# Editing a minibinder against holin

The target is holin from Holdemania.

Target sequence: MEITEIITQFLMPLVLAGCYAIGAALKSTEHYPDKYIPATMLLIGAVLAPLITGNWSAEIIMIGAISGWASTGLNQTIKQLSSKE

Starting binder sequence: SELRRRLNVILDRIRALLRRIRELGLSGEIAMIVRRGLNFLRFPRELVLGQVEEIEARGPMSENDEEISAMNEMHAEHAEEAIEKAEEIIEALA

Predicted structure:
């Protein structure tokens, strides 16, 4: 099992899970404007992935950032599906 | 309440996997990454569980409460996915 495969298979769902939890916490405080949540998820992902892997390469940072950003797209899709009736 | 139960199960699975890593004596770069990731997943427990309890206690759900609940469900889904991958990695290292 190669390190690249571990990064792809484990790290992306890990970053998504962390971003959703932190985003939900920020949203619940009512002190944090919703417009900043996508940027915040991107930053969290970009920092989280290198912290977990111990690798601060641009590749790992980008993987984390993309994963964090993707959480905003999934959230919008979920809202559409949840509210359709 | 279903989400609360699901989150508690997730936490128990994380603790079990961390214990298994220790018992097997797994070391190396891959094992370190998995351990760090699992330990990180423990961190949002109070945030998510607290939100779930607060929303359930309020009664009528606002639009904001519905969005938070959907985000917490996505957290649980992706945490379960990460845990499943961690289990696969641990068994491959064993």
């Amino acid at each position: 099992m190669e390190i690249t495969e571990i990064i792809t298979q484990f790290l992306m769902p890990l970053v998504l899970a962390g971003c959703y939890a932190i985003g939900a916490a920020l949203k619940s405080t009512e002190h944090y404007p919703d417009k900043y949540i996508p940027a915040t998820m991107l930053l969290i992902g970009a920092v989280l992935a290198p912290l977990i892997t111990g690798n601060w390469s641009a590749e790992i940072i980008m993987i984390g950032a993309i994963s964090g950003w993707a959480s905003t797209g999934l959230n919008q899709t979920i809202k559409q599906l949840s509210s359709k009736e | 309440s279903e989400l609360r139960r699901r989150l508690n199960v997730i936490l128990d699975r994380i603790r079990a996997l961390l214990r298994r890593i220790r018992e097997l004596g797994l070391s190396g770069e891959i094992a370190m990454i998995v351990r760090r990731g699992l330990n990180f997943l423990r961190f949002p427990r109070e945030l998510v569980l607290g939100q779930v309890e607060e929303i359930e206690a309020r009664g009528p759900m606002s639009e904001n409460d519905e969005e938070i609940s959907a985000m917490n469900e996505m957290h649980a889904e992706h945490a379960e996915e990460a845990i499943e991958k961690a289990e696969e990695i641990i068994e491959a290292l064993a």

Every structure here is predicted, and every verdict on binding is computed from those structures rather than measured.

## 1. Binder positions 36, 51 and 71

How do threonine in place of Arg36, asparagine in place of Gln51 and histidine in place of Met71 change binding?

Prediction: They leave binding about as is, so the starting design remains the current lead. Thr36 still meets the target's Ile52. His71 keeps methionine's contacts with the target's Tyr20, Gly23 and Ala24 and adds Leu74. The shorter Asn51, however, only grazes the target, and binder Asn64 loses its hydrogen bond to the target's Lys27. Gains and losses may cancel.

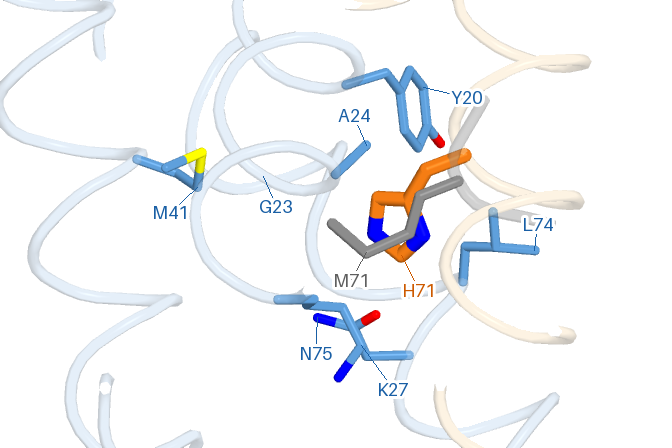
Histidine (orange) in place of Met71 (gray), with target residues in blue, including Tyr20, Gly23, Ala24 and Leu74. Here and below, any dashes link polar atoms that lie close in one sampled model; only those that persist from model to model count as bonds in the text.

## 2. Binder position 44

How does the candidate with alanine in place of Pro44 compare with the current lead in affinity?

Prediction: It outperforms the lead and replaces it. Both residues merely brush the target's Ala21, so direct contact explains little. Proline strains a helix, and alanine may let the binder's second helix settle more comfortably. Nearby, binder Gln51 trades contact with the target's Ala24 for a hydrogen bond to Ser28.

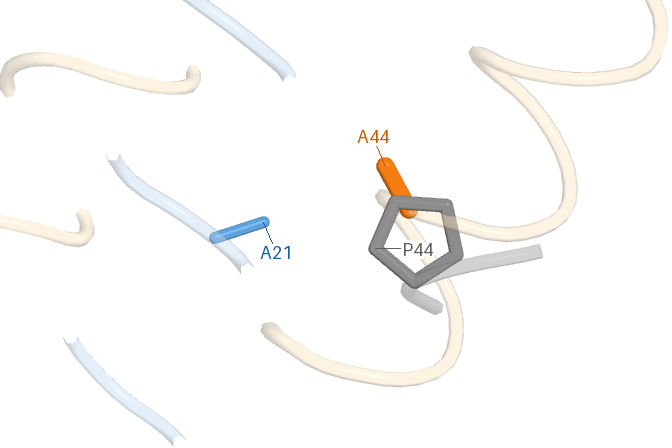
Alanine in place of Pro44, beside the target's Ala21.

## 3. Binder positions 68 and 81

Do leucine in place of Ile68 and phenylalanine in place of Glu81 reduce or increase binding?

Prediction: They reduce it sharply, and neither is kept. In the lead, Ile68 rests against the target's Lys27 and Ser28, and Glu81 against Pro13. The candidate cannot be placed reliably on the target, so its new contacts are unknown. Leucine's different branching may fit poorly, but the edits cannot be separated.

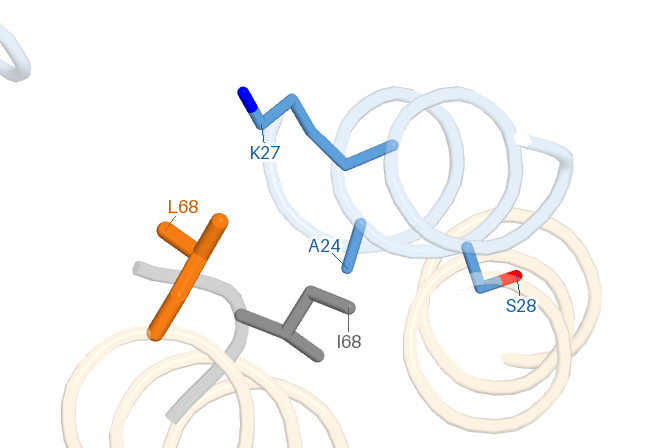
Leucine in place of Ile68, overlaid on the earlier pose near the target's Ala24, Lys27 and Ser28.

## 4. Binder positions 30 and 81

How would leucine in place of Ile30 and tyrosine in place of Glu81 change engagement with the target?

Prediction: They strengthen engagement, and this candidate becomes the current lead. Ile30 touches the target's Ile3, whereas Leu30 lies against Ile6 and Ile7, perhaps a snugger hydrophobic fit. Tyr81 meets the target's Pro13, as glutamate does. Binder Gln51 also gives up its hydrogen bond for contact with the target's Ala24 and Ala25. This comparison alone cannot credit either edit.

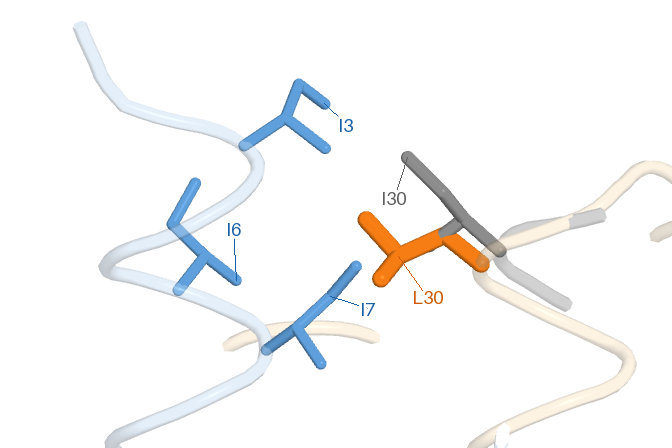
Leucine in place of Ile30, with the target's Ile3, Ile6 and Ile7.

## 5. Binder positions 71, 81 and 85

Are phenylalanine in place of Met71, tryptophan in place of Tyr81 and arginine in place of Lys85 predicted to strengthen or weaken binding?

Prediction: Neither; binding stays about the same, and the lead stands. Phe71 keeps methionine's contacts and adds the target's Lys27. Trp81 stays on the target's Pro13, and Arg85 on Gln9 and Phe10. Binder Leu47 loses the target's Ile22, and binder Asn64 loses a hydrogen bond to Lys27. The extra bulk seems tolerated without net benefit.

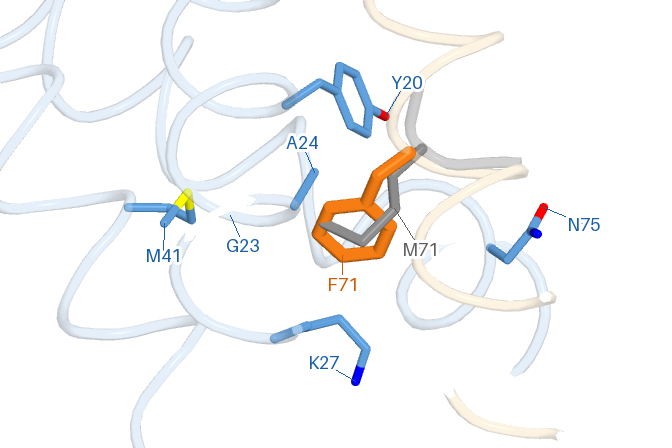
Phenylalanine in place of Met71, near the target's Tyr20, Gly23, Ala24 and Lys27.

## 6. Binder positions 30 and 34

What do phenylalanine in place of Leu30 and isoleucine in place of Val34 do to binding?

Prediction: They erode it severely, and both are dropped. In the lead, Leu30 fits against the target's Ile6 and Ile7, while Val34 just skims Phe10. No dependable arrangement emerges for the candidate. Both replacements are larger, so crowding along the target's first helix is a plausible cause.

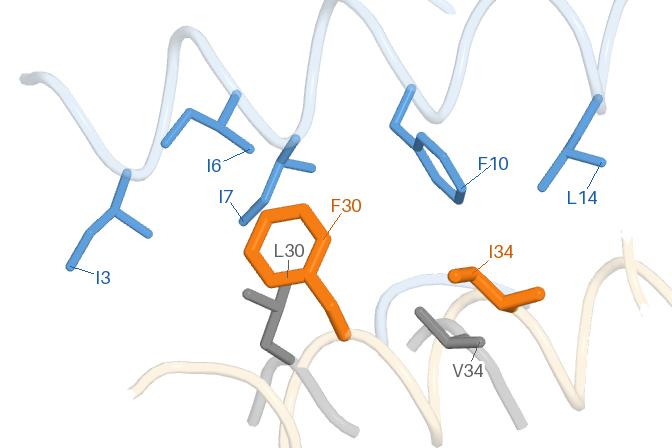
Phenylalanine in place of Leu30 and isoleucine in place of Val34, near the target's Ile6, Ile7 and Phe10.

## 7. Binder positions 30 and 67

How does affinity with phenylalanine in place of Leu30 and asparagine in place of Glu67 compare with the current lead's?

Prediction: It falls far short, and the lead is unchanged. Glu67 forms a salt bridge with the target's Lys27, which neutral asparagine cannot do, though it also sits near the like-charged Asp34. The candidate's placement is too uncertain to read. Phe30 recurs in a large loss, suggesting that a ring suits this spot poorly, although it is never tested alone.

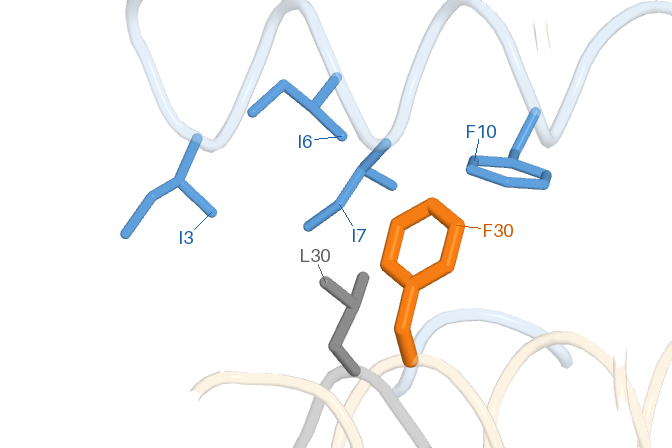
Phenylalanine in place of Leu30, near the target's Ile3, Ile6, Ile7 and Phe10.

## 8. Binder positions 30, 64 and 85

Do isoleucine in place of Leu30, glutamate in place of Asn64 and arginine in place of Lys85 lower or raise binding?

Prediction: They lower it greatly, so none is carried forward. The model finds no trustworthy complex. Ile30 and Arg85 each appear in earlier designs that dock, which casts suspicion on Glu64. Asn64 hydrogen-bonds to the target's Lys27, including its backbone, and glutamate lacks asparagine's donor group. The combination could also be responsible.

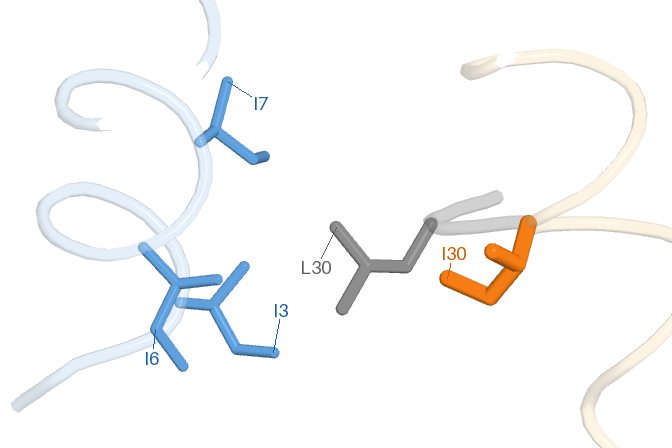
Isoleucine in place of Leu30, overlaid on the earlier pose beside the target's Ile3, Ile6 and Ile7.

## 9. Binder positions 55, 58 and 85

How would leucine in place of Ile55, glutamine in place of Arg58 and histidine in place of Lys85 alter engagement?

Prediction: They strengthen it, and all three pass into the new lead. Positions 55 and 58 make no lasting target contact before or after. His85 meets the target's Gln9 and Phe10, as lysine does, and its ring may suit that aromatic neighbour. Binder Asp65 now approaches the target's Glu30, an unfavorable pairing, so the contacts do not clearly explain the gain.

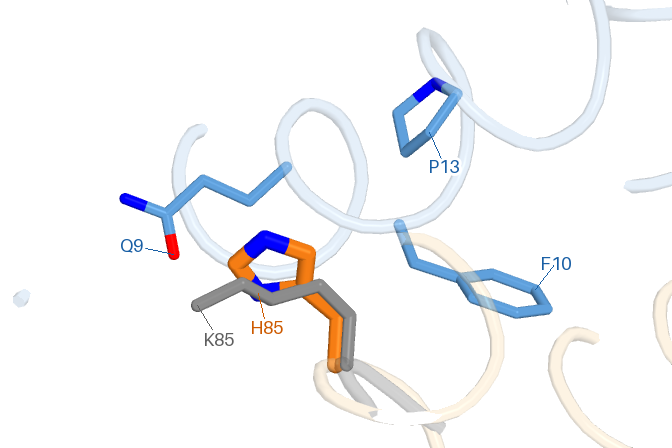
Histidine in place of Lys85, with the target's Gln9, Phe10 and Pro13.

## 10. Binder positions 75 and 85

Are phenylalanine in place of His75 and lysine in place of His85 expected to strengthen or weaken binding?

Prediction: They weaken it, and both histidines stay. Phe75 still touches the target's Ala17 and Ala21 but cannot make histidine's hydrogen bond to the Ala17 backbone. Lys85 retains the target's Gln9 and Phe10, while binder His78 loses Pro13. The missing hydrogen bond is a likely cost, though restoring lysine may contribute.

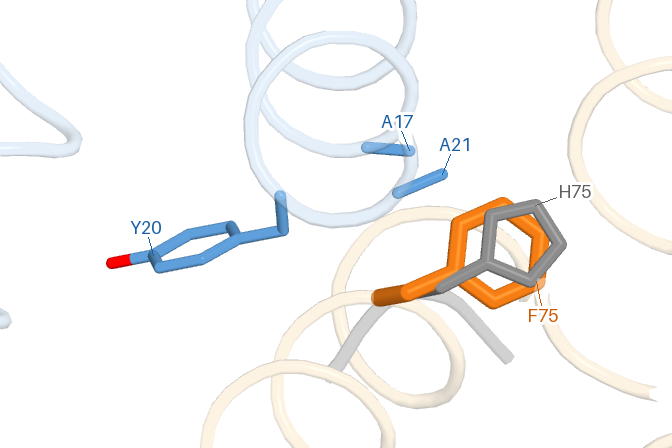
Phenylalanine in place of His75, with the target's Ala17, Tyr20 and Ala21.

## 11. Binder positions 72, 75 and 82

How do glutamate in place of Asn72, leucine in place of His75 and tyrosine in place of Ala82 affect binding?

Prediction: They erode it badly and are discarded. No convincing binding mode remains. In the lead, Asn72 hardly reaches the target's Ala24, but Ala82 nestles among Phe10, Pro13 and Leu14, where tyrosine probably lacks room. Leu75 also removes the side chain that hydrogen-bonds to the target's backbone.

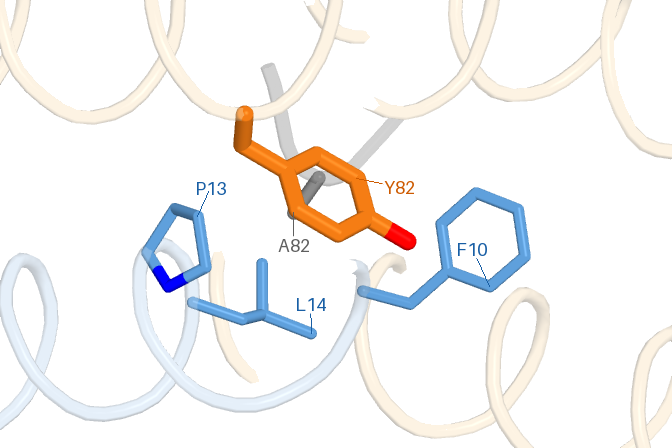
Tyrosine in place of Ala82, among the target's Phe10, Pro13 and Leu14.

## 12. Binder position 33

How does the candidate with tyrosine in place of Ile33 compare with the current lead in affinity?

Prediction: It falls well short, so Ile33 stays. Isoleucine contacts the target's Ile7, Phe10 and Thr53. Tyrosine gains a hydrogen bond to the Thr53 backbone but loses Phe10. Binder Leu30 also loses the target's Ile7, and binder Arg36 loses Ile52. The large ring appears to disturb hydrophobic packing that is worth more than the new bond.

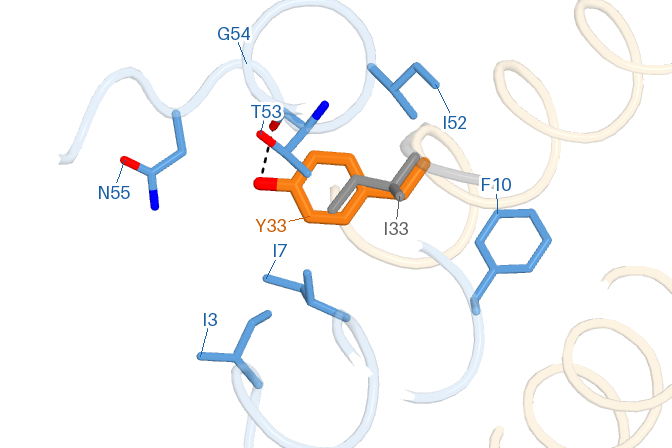
Tyrosine in place of Ile33, near the target's Ile7, Phe10, Ile52 and Thr53.

## 13. Binder positions 34 and 44

Do tryptophan in place of Val34 and phenylalanine in place of Ala44 reduce or improve binding?

Prediction: They reduce it steeply, and the lead stands. Val34 lightly touches the target's Phe10, and Ala44 its Gly18 and Ala21. The candidate has no well-defined position on the target. Light contact need not mean spare room, and either ring might push the helices apart.

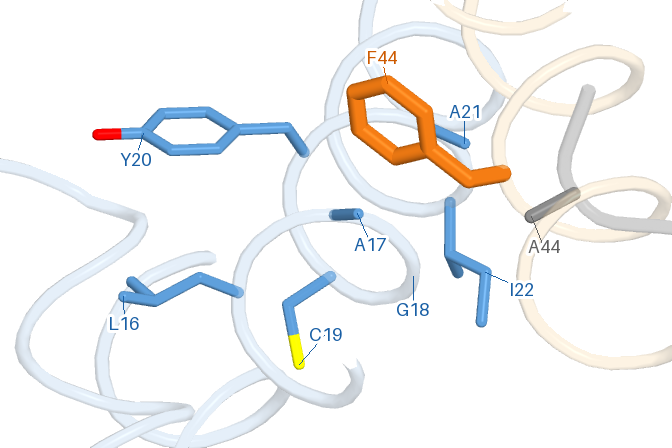
Phenylalanine in place of Ala44, overlaid on the earlier pose near the target's Ala17, Gly18 and Ala21.

## 14. Binder positions 33, 68 and 86

How would leucine in place of Ile33, leucine in place of Ile68 and glycine in place of Ala86 change engagement?

Prediction: They weaken it greatly, and none is retained. The docking is too doubtful to show new contacts. Ile33 and Ala86 both touch the target's Phe10, so reshaping one and trimming the other may loosen that patch, and glycine also destabilizes helices. Leu68 again accompanies a large loss, but its share is unknown.

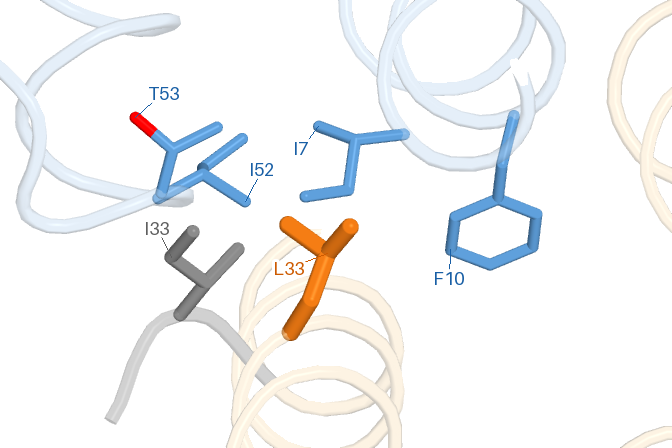
Leucine in place of Ile33, near the target's Ile7, Phe10, Ile52 and Thr53.

## 15. Binder positions 37 and 51

Are alanine in place of Gly37 and glutamate in place of Gln51 predicted to strengthen or weaken binding?

Prediction: They weaken it drastically, leaving the lead in place. Gly37 lies just within reach of the target's Phe10, Leu14 and Ile52, and Gln51 grazes Ala24 and Ala25. Without a reliable structure the cause is uncertain. Even a methyl group may crowd position 37, and glutamate brings charge to a nonpolar surface.

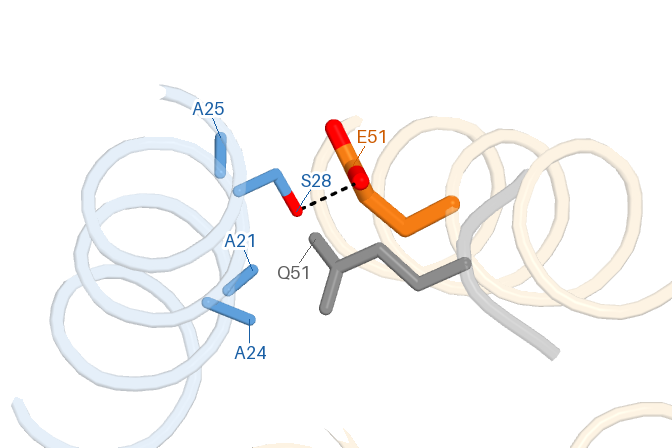
Glutamate in place of Gln51, near the target's Ala21, Ala24, Ala25 and Ser28.

## 16. Binder positions 41, 68 and 86

What do glutamine in place of Leu41, valine in place of Ile68 and lysine in place of Ala86 do to binding?

Prediction: They erode it heavily and are set aside. The model cannot settle on a complex. Leu41 covers the target's Leu14 and Ala86 meets Phe10, so polar replacements probably suit these hydrophobic partners poorly. Valine also shortens the side chain facing the target's Lys27 and Ser28.

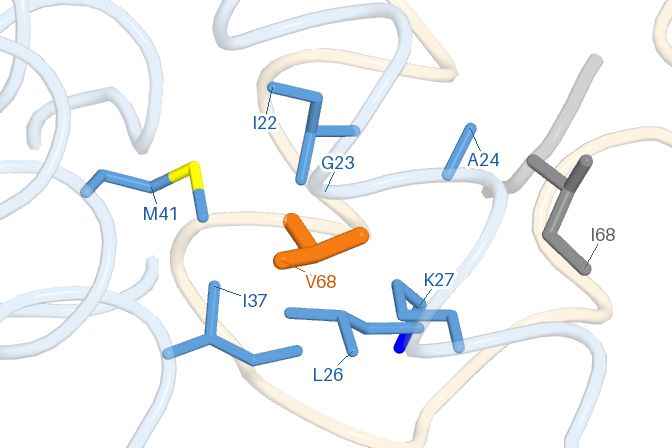
Valine in place of Ile68, overlaid on the earlier pose near the target's Gly23, Ala24 and Lys27.

## 17. Binder position 81

How does the candidate with glutamate in place of Tyr81 compare with the current lead in affinity?

Prediction: It matches the lead closely, and Tyr81 is kept. Either side chain rests against the target's Pro13, so a ring seems unnecessary. This suggests that Leu30 supplies most of candidate 4's gain, although the binder has other edits by now.

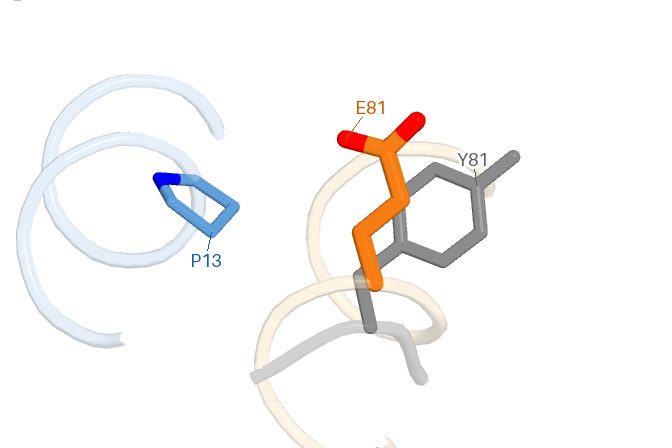
Glutamate in place of Tyr81, beside the target's Pro13.

## The best design and what the target wants

Candidate 9 is the best overall, with predicted binding far better than the start's and a confidently modelled interface. It carries Leu30, Ala44, Leu55, Gln58, Tyr81 and His85.

Final binder sequence: SELRRRLNVILDRIRALLRRIRELGLSGELAMIVRRGLNFLRFARELVLGQVEELEAQGPMSENDEEISAMNEMHAEHAEYAIEHAEEIIEALA

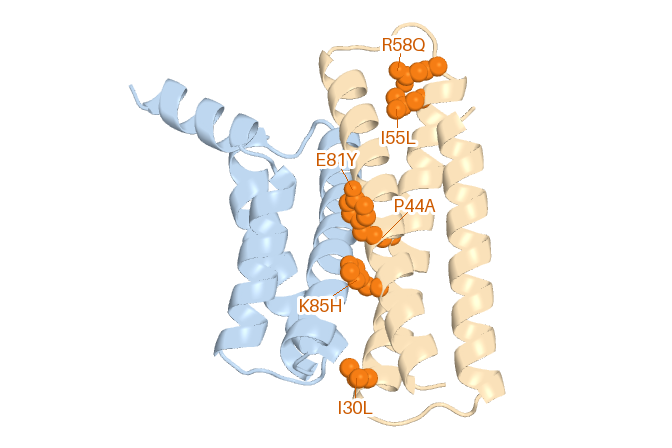
The final complex, with the target pale blue, the binder pale orange and side chains that differ from the start as orange spheres.

The predictions favor a close hydrophobic fit from the binder's second and third helices. Aliphatic Leu30 and Ile33 meet the target's Ile7, while Phe40 and Leu41 cover its Leu14. Binder Ile33, Ala82, His85, Ala86 and Ile89 surround the target's Phe10. Small residues appear preferable at binder positions 34, 37, 44, 82 and 86, with alanine favored over proline at 44.

The models also favor keeping the polar anchors: binder His75 against the target's Ala17 backbone, and binder Asn64 and Glu67 against its Lys27, with Ile68 alongside. Binder positions 71 and 81 seem more permissive.

The predictions argue against bulky rings in tight sites, polar groups facing hydrophobic patches and removing those anchors. Tyrosine at position 33 is the clearest warning, since the others rest on edits made in combination.